# Substitutions in a minibinder against an Actinomycetota thioredoxin family protein

The target is a thioredoxin family protein from Actinomycetota.

Target sequence: MNVSRRGRRESNSKRRTPALVFVSQQSSGPSRRMESLVAWVKVTQKKRLRVIDVDADENPIVVRSLDVSRIPALVLIKDRRVLGRLEGRATGQQIDDLIRPHLAA

Starting binder sequence: MTEIDREVLELLGLEPLYSGEFGRVFRRMLEEGRDVLSPSEVSEIFLRARRAGRSPEEVYRIFKRELRRARRAAA

A model of the two together, with the target as the first chain:
């Protein structure tokens, strides 16, 4: 009986959990450096943040829809709004500053 | 359109822009323009027209105008 409500909860949770979209490109040196930083974020924030890896060459619709002009990029989304972004090489501090204000306690 | 495309469009609330007749128009634009327009260029034309509130027919008409321009530039 309670199984059906579990599915509804999961769907609602996905919508309200902020999502960090990482747009990268295999040919970009700056993208490789940021891959390590993003992997750290995935591990440390796995309960409070969704991380979505996007290859810009394979997903041009995403790049255009997010209005990304420089790769690599990070775009933080919650409740259908872009909360912030970093375009180009970013430090761990800049990434933390981007995401931390929007994480649930 | 990939699964990642759909997921990100859902996050932004943009999935309805590609539904129904608009989705059919977008796929036709990709196919018809593939010789002279990249998927990114087709997507830009589509999104600009959709953000301007154009109907599916108007989106396609705008696309055809852009396609003719692109083909003349390539000739």
């Amino acid at each position: 009986m309670n199984v059906s409500r579990r599915g509804r909860r999961e769907s609602n949770s996905k919508r309200r959990t902020p999502a960090l979209v990482f747009v990268s490109q295999q040919s970009s040196g700056p993208s490789r450096r940021m891959e390590s930083l993003v992997a750290w974020v995935k591990v440390t924030q796995k309960k409070r943040l969704r991380v979505i890896d996007v290859d810009a060459d394979e997903n041009p619709i995403v790049v255009r829809s997010l209005d990304v002009s420089r790769i690599p990029a990070l775009v933080l989304i919650k409740d259908r709004r872009v909360l912030g972004r970093l375009e180009g090489r970013a430090t761990g501090q800049q990434i933390d500053d981007l995401i931390r204000p929007h994480l649930a306690a | 359109m990939t699964e990642i495309d759909r997921e990100v469009l859902e996050l932004l609330g943009l999935e309805p822009l590609y539904s129904g007749e608009f989705g059919r128009v977008f796929r036709r634009m990709l196919e018809e323009g593939r010789d002279v327009l990249s998927p990114s260029e087709v997507s830009e034309i589509f999104l600009r027209a959709r953000r301007a509130g154009r109907s599916p027919e108007e989106v396609y008409r705008i696309f055809k105008r852009e396609l003719r321009r692109a083909r003349r530039a390539a000739a």

All structures and binding outcomes described here come from computation, and none from experiment.

## The first helix and its neighbours

Round 1 applies p.Met1Trp, p.Asp5Ser, p.Leu12Tyr and p.Tyr18Asn to the starting binder, and predicted affinity falls sharply. Originally, binder Asp5 lies against target Ile61 and Val62, and binder Leu12 against target Ser65, Leu66 and Ile77, while Met1 and Tyr18 only graze the target. The variant cannot be placed reliably, and no single substitution can be blamed. The starting binder remains the template, meaning the best design so far, on which each round builds and against which it is judged.

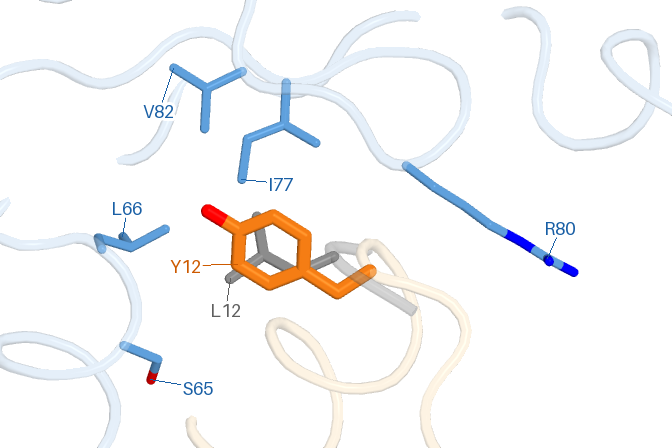
Binder p.Leu12Tyr is shown with the old side chain in gray, the new one in orange, and target residues including Ser65, Leu66 and Ile77 in blue. Dashes in these pictures mark polar contacts in a single prediction; the text counts only contacts that most of the models share.

In round 2, the variant carrying p.Glu7Lys and p.Val8Glu is predicted to bind far more weakly and is discarded. Template Glu7 forms a salt bridge with target Arg50 and touches Ile52, while template Val8 rests on target Val62 and Leu66. No dependable pose emerges, but either change is plausibly harmful: lysine brings a positive charge toward an arginine, and glutamate brings a carboxylate onto a hydrophobic patch.

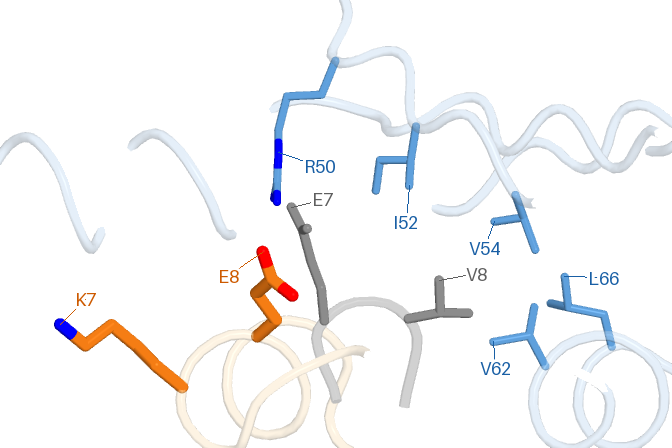
Binder p.Val8Glu and p.Glu7Lys are overlaid on the template's pose beside target Arg50, Ile52, Val62 and Leu66.

Round 3 combines p.Met1Leu, p.Asp5Glu, p.Leu11Gln and p.Glu44Asn, leaving predicted affinity about the same. Binder Leu1 makes fuller contact with target Ile61, and the longer Glu5 reaches target Asn59 and hydrogen-bonds to the Ile61 backbone. Binder Gln11 keeps leucine's contacts with target Ala19 and Ile77, and binder Val8 gains target Val21 and Ile52. Target Arg64, however, loses its salt bridge to binder Glu44, its hydrogen bond to Ser40 and its packing with Leu47. Gains and losses may cancel, and the template is unchanged.

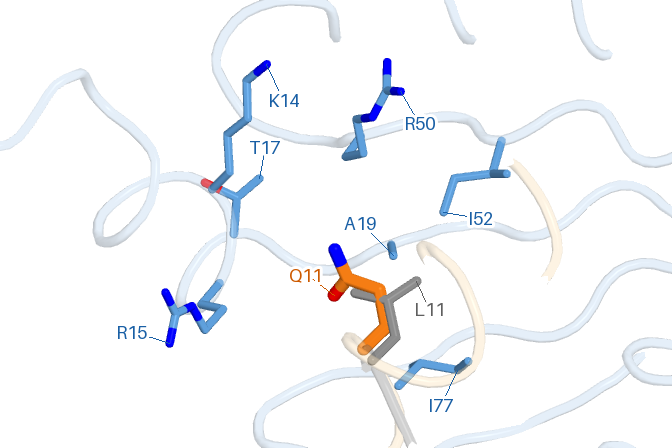
Binder p.Leu11Gln appears among target residues including Ala19, Ile52 and Ile77.

Round 4 tests p.Leu9Phe alone, which is predicted to destabilize the complex and is not kept. Binder Leu9, in the first helix, sits against target Ile61. A larger, rigid aromatic ring may disturb the packing around this isoleucine, although the variant's placement is too uncertain to confirm it.

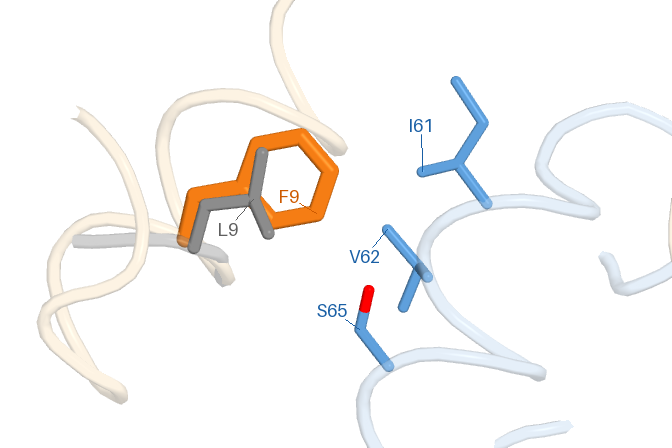
Binder p.Leu9Phe is drawn with target Ile61, Val62 and Ser65.

With p.Glu7Arg and p.Glu10Met in round 5, predicted binding is essentially unchanged, and the template stands. Binder Arg7 loses the salt bridge to target Arg50 but still lies against Ile52, and Met10 only brushes target Arg80, as the glutamate did. The salt bridge therefore seems dispensable in this pairing. Since a positive residue is tolerated at position 7, p.Val8Glu becomes the likelier cause of the loss in round 2.

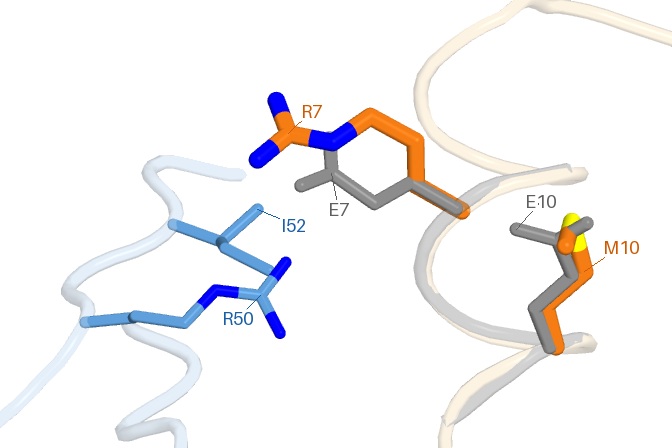
Binder p.Glu7Arg and p.Glu10Met are shown near target Arg50 and Ile52.

## The N-terminus, the hydrophobic face and the fourth helix

Round 6 pairs p.Thr2Tyr with p.Leu47Ile, and predicted affinity falls. In the template, Thr2 of the N-terminal loop hydrogen-bonds to target Asn59, and Leu47 of the fourth helix leans on target Arg64. Tyrosine holds its hydroxyl much farther from the backbone, and isoleucine branches earlier than leucine, so either contact could suffer. The variant has no reliable pose, and both substitutions are dropped.

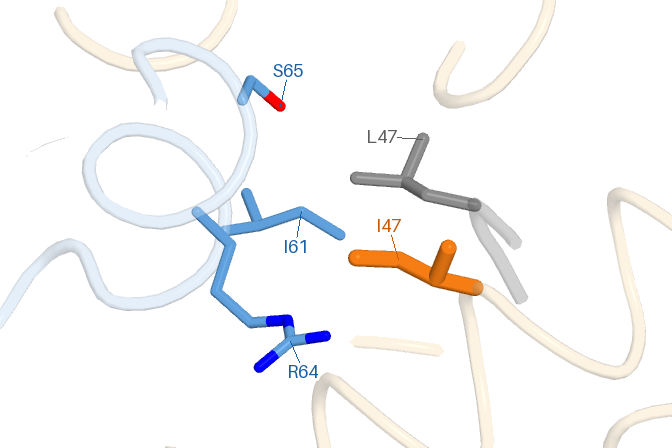
Binder p.Leu47Ile is shown beside target Ile61, Arg64 and Ser65.

The round 7 set, p.Thr2Asn, p.Leu11Trp, p.Phe26Leu and p.Glu44Gln, is predicted to destabilize the complex greatly and is set aside. All four binder positions touch the target in the template: Thr2 at Asn59, Leu11 at Ala19 and Ile77, Phe26 at Ile61, and Glu44 at Arg64. Tryptophan may be too bulky for a site that accepts leucine or glutamine, but with several changes and no trustworthy pose, the cause is unresolved.

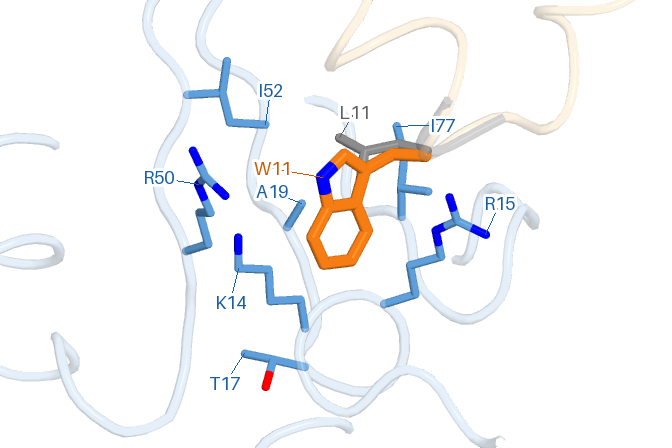
Binder p.Leu11Trp is drawn with target residues including Ala19, Arg50 and Ile77.

Round 8 introduces p.Asp5Glu and p.Val8Ile, and the variant is predicted to bind about as tightly as the template, which is retained. Binder Glu5 again adds contact with target Asn59 and a hydrogen bond to the Ile61 backbone. Binder Ile8 reaches target Val21 and Ile52 as well as Val62 and Leu66. Meanwhile, binder Glu7, Leu11 and Leu12 lose their packing with target Ile52, Ile77 and Ser65, respectively, suggesting that the helix shifts and trades one set of contacts for another.

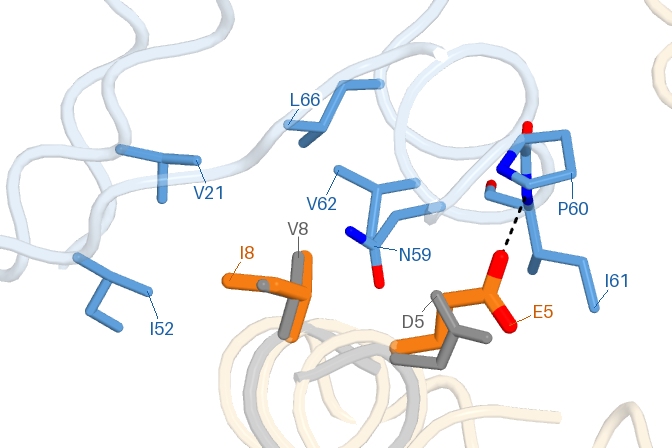
Binder p.Asp5Glu and p.Val8Ile appear with target Val21, Ile52, Asn59, Ile61, Val62 and Leu66.

Predicted affinity falls steeply in round 9 with p.Thr2Ile alone, and the substitution is rejected. Isoleucine is branched like threonine but lacks a hydroxyl, so its side chain cannot hydrogen-bond to target Asn59. The variant's pose is uncertain, but the result suggests that this small polar residue helps anchor the start of the first helix.

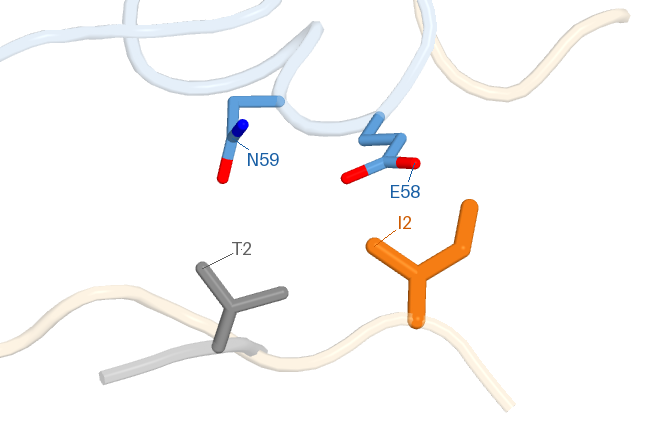
Binder p.Thr2Ile is superimposed on the template's pose next to target Glu58 and Asn59.

Round 10 makes p.Leu12Tyr by itself, giving a variant that is predicted to bind much more weakly. Binder Leu12 fits against target Ser65, Leu66 and Ile77, a largely aliphatic site that may not accommodate a long ring with a polar tip. No reliable pose is obtained, and leucine stays. This substitution could have been enough to cause the loss in round 1, though that does not clear its companions.

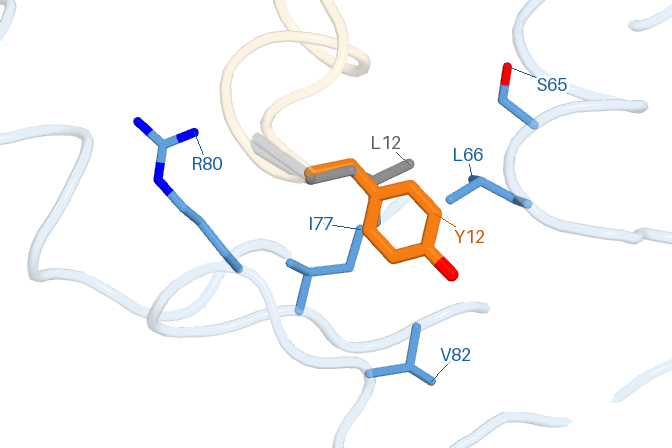
Binder p.Leu12Tyr is shown with target Ser65, Leu66, Ile77, Arg80 and Val82.

In round 11, p.Glu7Pro and p.Leu9Ile bring a large fall in predicted affinity, and neither is kept. The template residues contact target Arg50 and Ile52 (Glu7) and target Ile61 (Leu9), whereas the variant cannot be positioned with confidence. Proline lacks the backbone amide hydrogen that a helix uses and may distort this one. Isoleucine could also alter the fit at target Ile61.

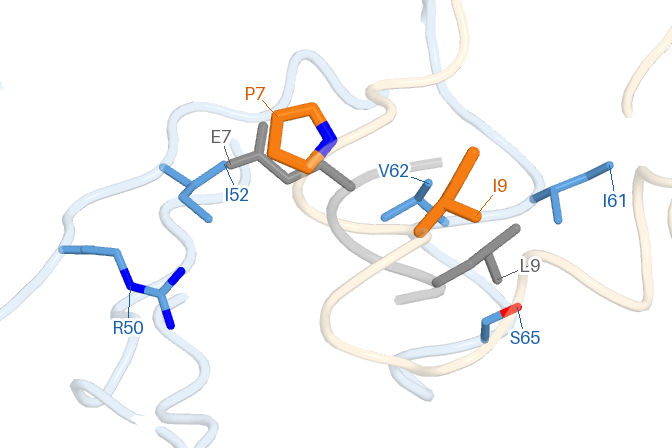
Binder p.Glu7Pro and p.Leu9Ile are drawn near target Arg50, Ile52, Ile61 and Val62.

Round 12 brings together p.Ile4Leu, p.Val8Ile, p.Pro39Leu and p.Arg51Thr, which are predicted to destabilize the complex severely. In the template, Ile4 meets target Asn59, Val8 meets target Val62 and Leu66, Pro39 meets target Pro60, and Arg51 skims target Ser65. The new contacts cannot be assigned. Ile8 is tolerated in round 8, which points toward the other substitutions or their combination. The template does not change.

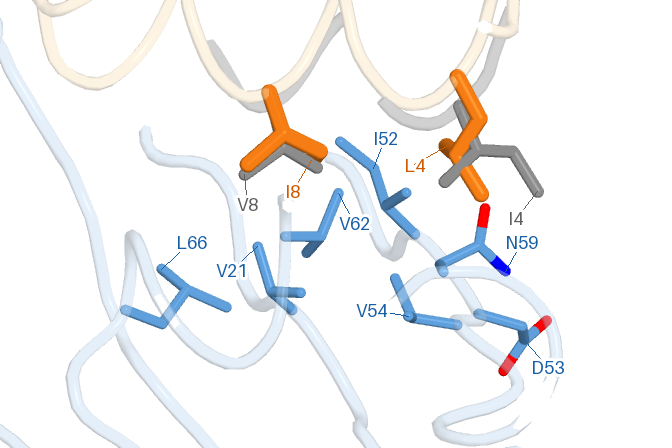
Binder p.Val8Ile and p.Ile4Leu appear with target residues including Ile52, Val54, Asn59 and Val62.

## Around target Ile61, Arg64 and Ser65

Round 13 combines p.Asp5Glu, p.Pro39Ala, p.Ser43Ala and p.Arg61Glu, and predicted affinity rises sharply. Binder Glu5 keeps the contacts with target Ile61 and Val62, adding Asn59 and the hydrogen bond to the Ile61 backbone. Where binder Pro39 touched target Pro60, Ala39 rests on target Ser65 and hydrogen-bonds through its backbone to target Asp67. Binder Ala43 gives up serine's marginal contacts with target Ile61 and Arg64, and binder position 61 has no lasting contact before or after.

Elsewhere, binder Tyr18 settles against target Ile61 and hydrogen-bonds to Ser65, and the backbone of binder Leu30 bonds to target Arg64. Binder Leu12, Phe26 and Ser40 lose their links to target Ser65, Ile61 and Arg64, respectively. The binder appears to reseat itself, perhaps because replacing proline frees a backbone amide. Glu5 brings no net gain in rounds 3 and 8, so the credit stays with the combination, which becomes the template.

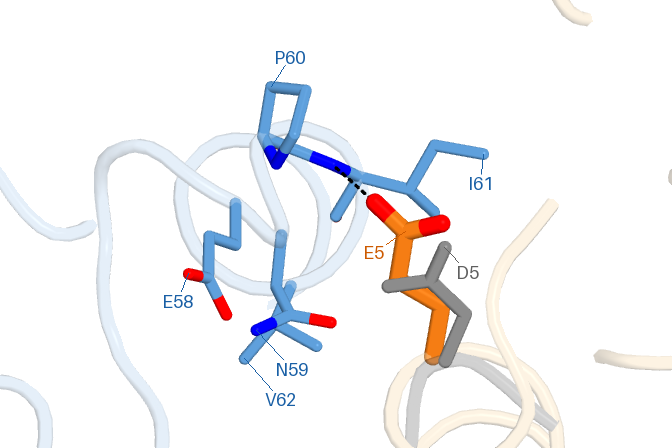
Binder p.Asp5Glu is shown with target Glu58, Asn59, Pro60, Ile61 and Val62.

Round 14 adds p.Met1Phe, p.Leu9Phe, p.Tyr18Thr and p.Arg34Lys, and the variant is predicted to bind far more weakly. Binder Phe1 loses methionine's contact with target Ile61, and the short Thr18 holds neither target Ile61 nor Ser65. Binder Phe9 touches both of these, while Lys34 lies against target Arg64, as the like-charged Arg34 does in the template. Binder Leu12 and Arg27 gain target Ser65 and Ile61, respectively, but Glu5 loses its hydrogen bond and its packing with target Asn59 and Ile61. Disruption of the cluster around target Ile61 is a plausible cause, and none of the substitutions is carried forward.

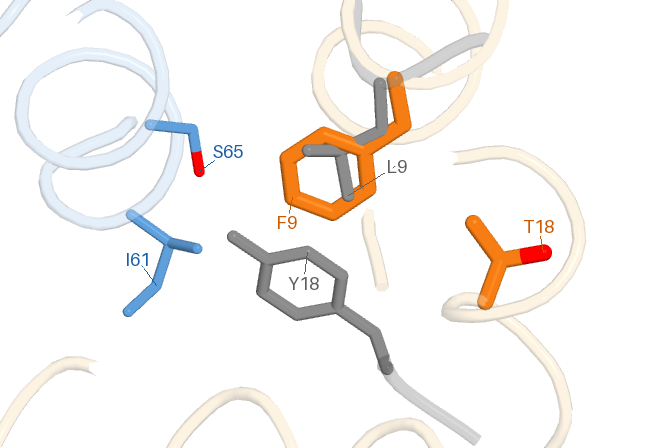
Binder p.Leu9Phe and p.Tyr18Thr are drawn beside target Ile61 and Ser65.

## The second and fifth helices at the periphery

In round 15, p.Glu15Leu and p.Ser19Glu are predicted to stabilize the complex, and both enter the template. These second-helix positions make no persistent contact with the target before or after, so contacts do not explain the gain. An effect on the binder's own fold is possible, and the two substitutions cannot be credited separately.

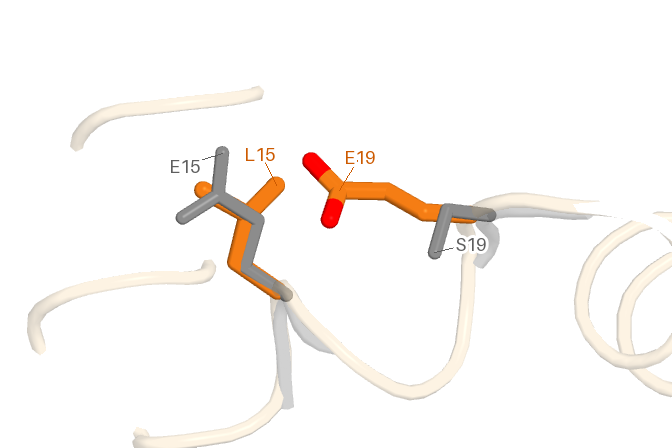
Binder p.Glu15Leu and p.Ser19Glu are shown with no target residue close enough to draw.

With p.Pro56Lys in round 16, the binder is predicted to bind more tightly and becomes the template. Neither residue at this fifth-helix position steadily touches the target. Nevertheless, binder Val8, Leu11 and Leu12 regain contacts seen in the starting design, with target Leu66, Ile77 and Ser65, respectively. The effect is presumably indirect, perhaps through a small adjustment of the binder's helices.

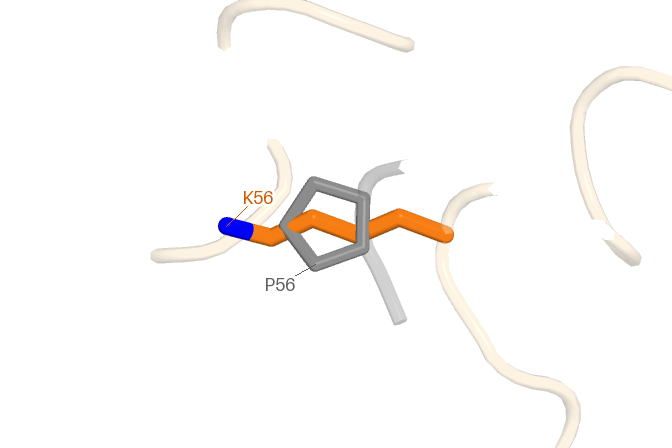
Binder p.Pro56Lys is shown without target residues, as none lies nearby.

## The overall interface

The best design is the round 16 template: MTEIEREVLELLGLLPLYEGEFGRVFRRMLEEGRDVLSASEVAEIFLRARRAGRSKEEVYEIFKRELRRARRAAA

It carries p.Asp5Glu, p.Glu15Leu, p.Ser19Glu, p.Pro39Ala, p.Ser43Ala, p.Pro56Lys and p.Arg61Glu. Its interface is modelled with confidence, and it is predicted to bind far more tightly than the starting binder.

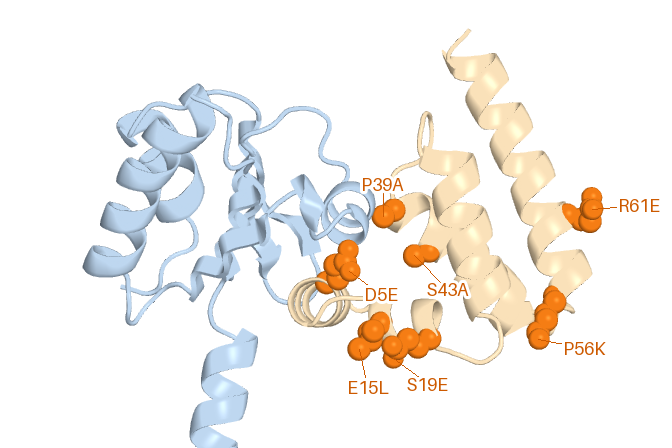
The whole final complex shows the target in pale blue, the binder in pale orange, and side chains that differ from the start as orange spheres.

The predictions favor a first helix with an aliphatic face of moderate size. Binder Ile4, Val8, Leu11 and Leu12 cover a surface that includes target Ala19, Val54, Val62, Leu66 and Ile77, while binder Met1, Leu9 and Tyr18 gather around target Ile61. Polar contacts flank this face, with binder Thr2 bonding to target Asn59 and binder Glu5 to the target Ile61 backbone. Binder Glu7 pairs with target Arg50, although that salt bridge appears replaceable. On the other side, the favored arrangement has alanine at binder position 39 and uses backbone hydrogen bonds, from binder Leu30 and Leu37 to target Arg64 and from Ala39 to target Asp67.

The predictions disfavor isoleucine at binder position 2, phenylalanine at 9 and tyrosine at 12, each tested alone. Less directly, they argue against a charge at 8, proline within the first helix, tryptophan at 11 and a short side chain at 18. They also favor attention to positions that make no steady contact, where replacing a helical proline raises predicted affinity.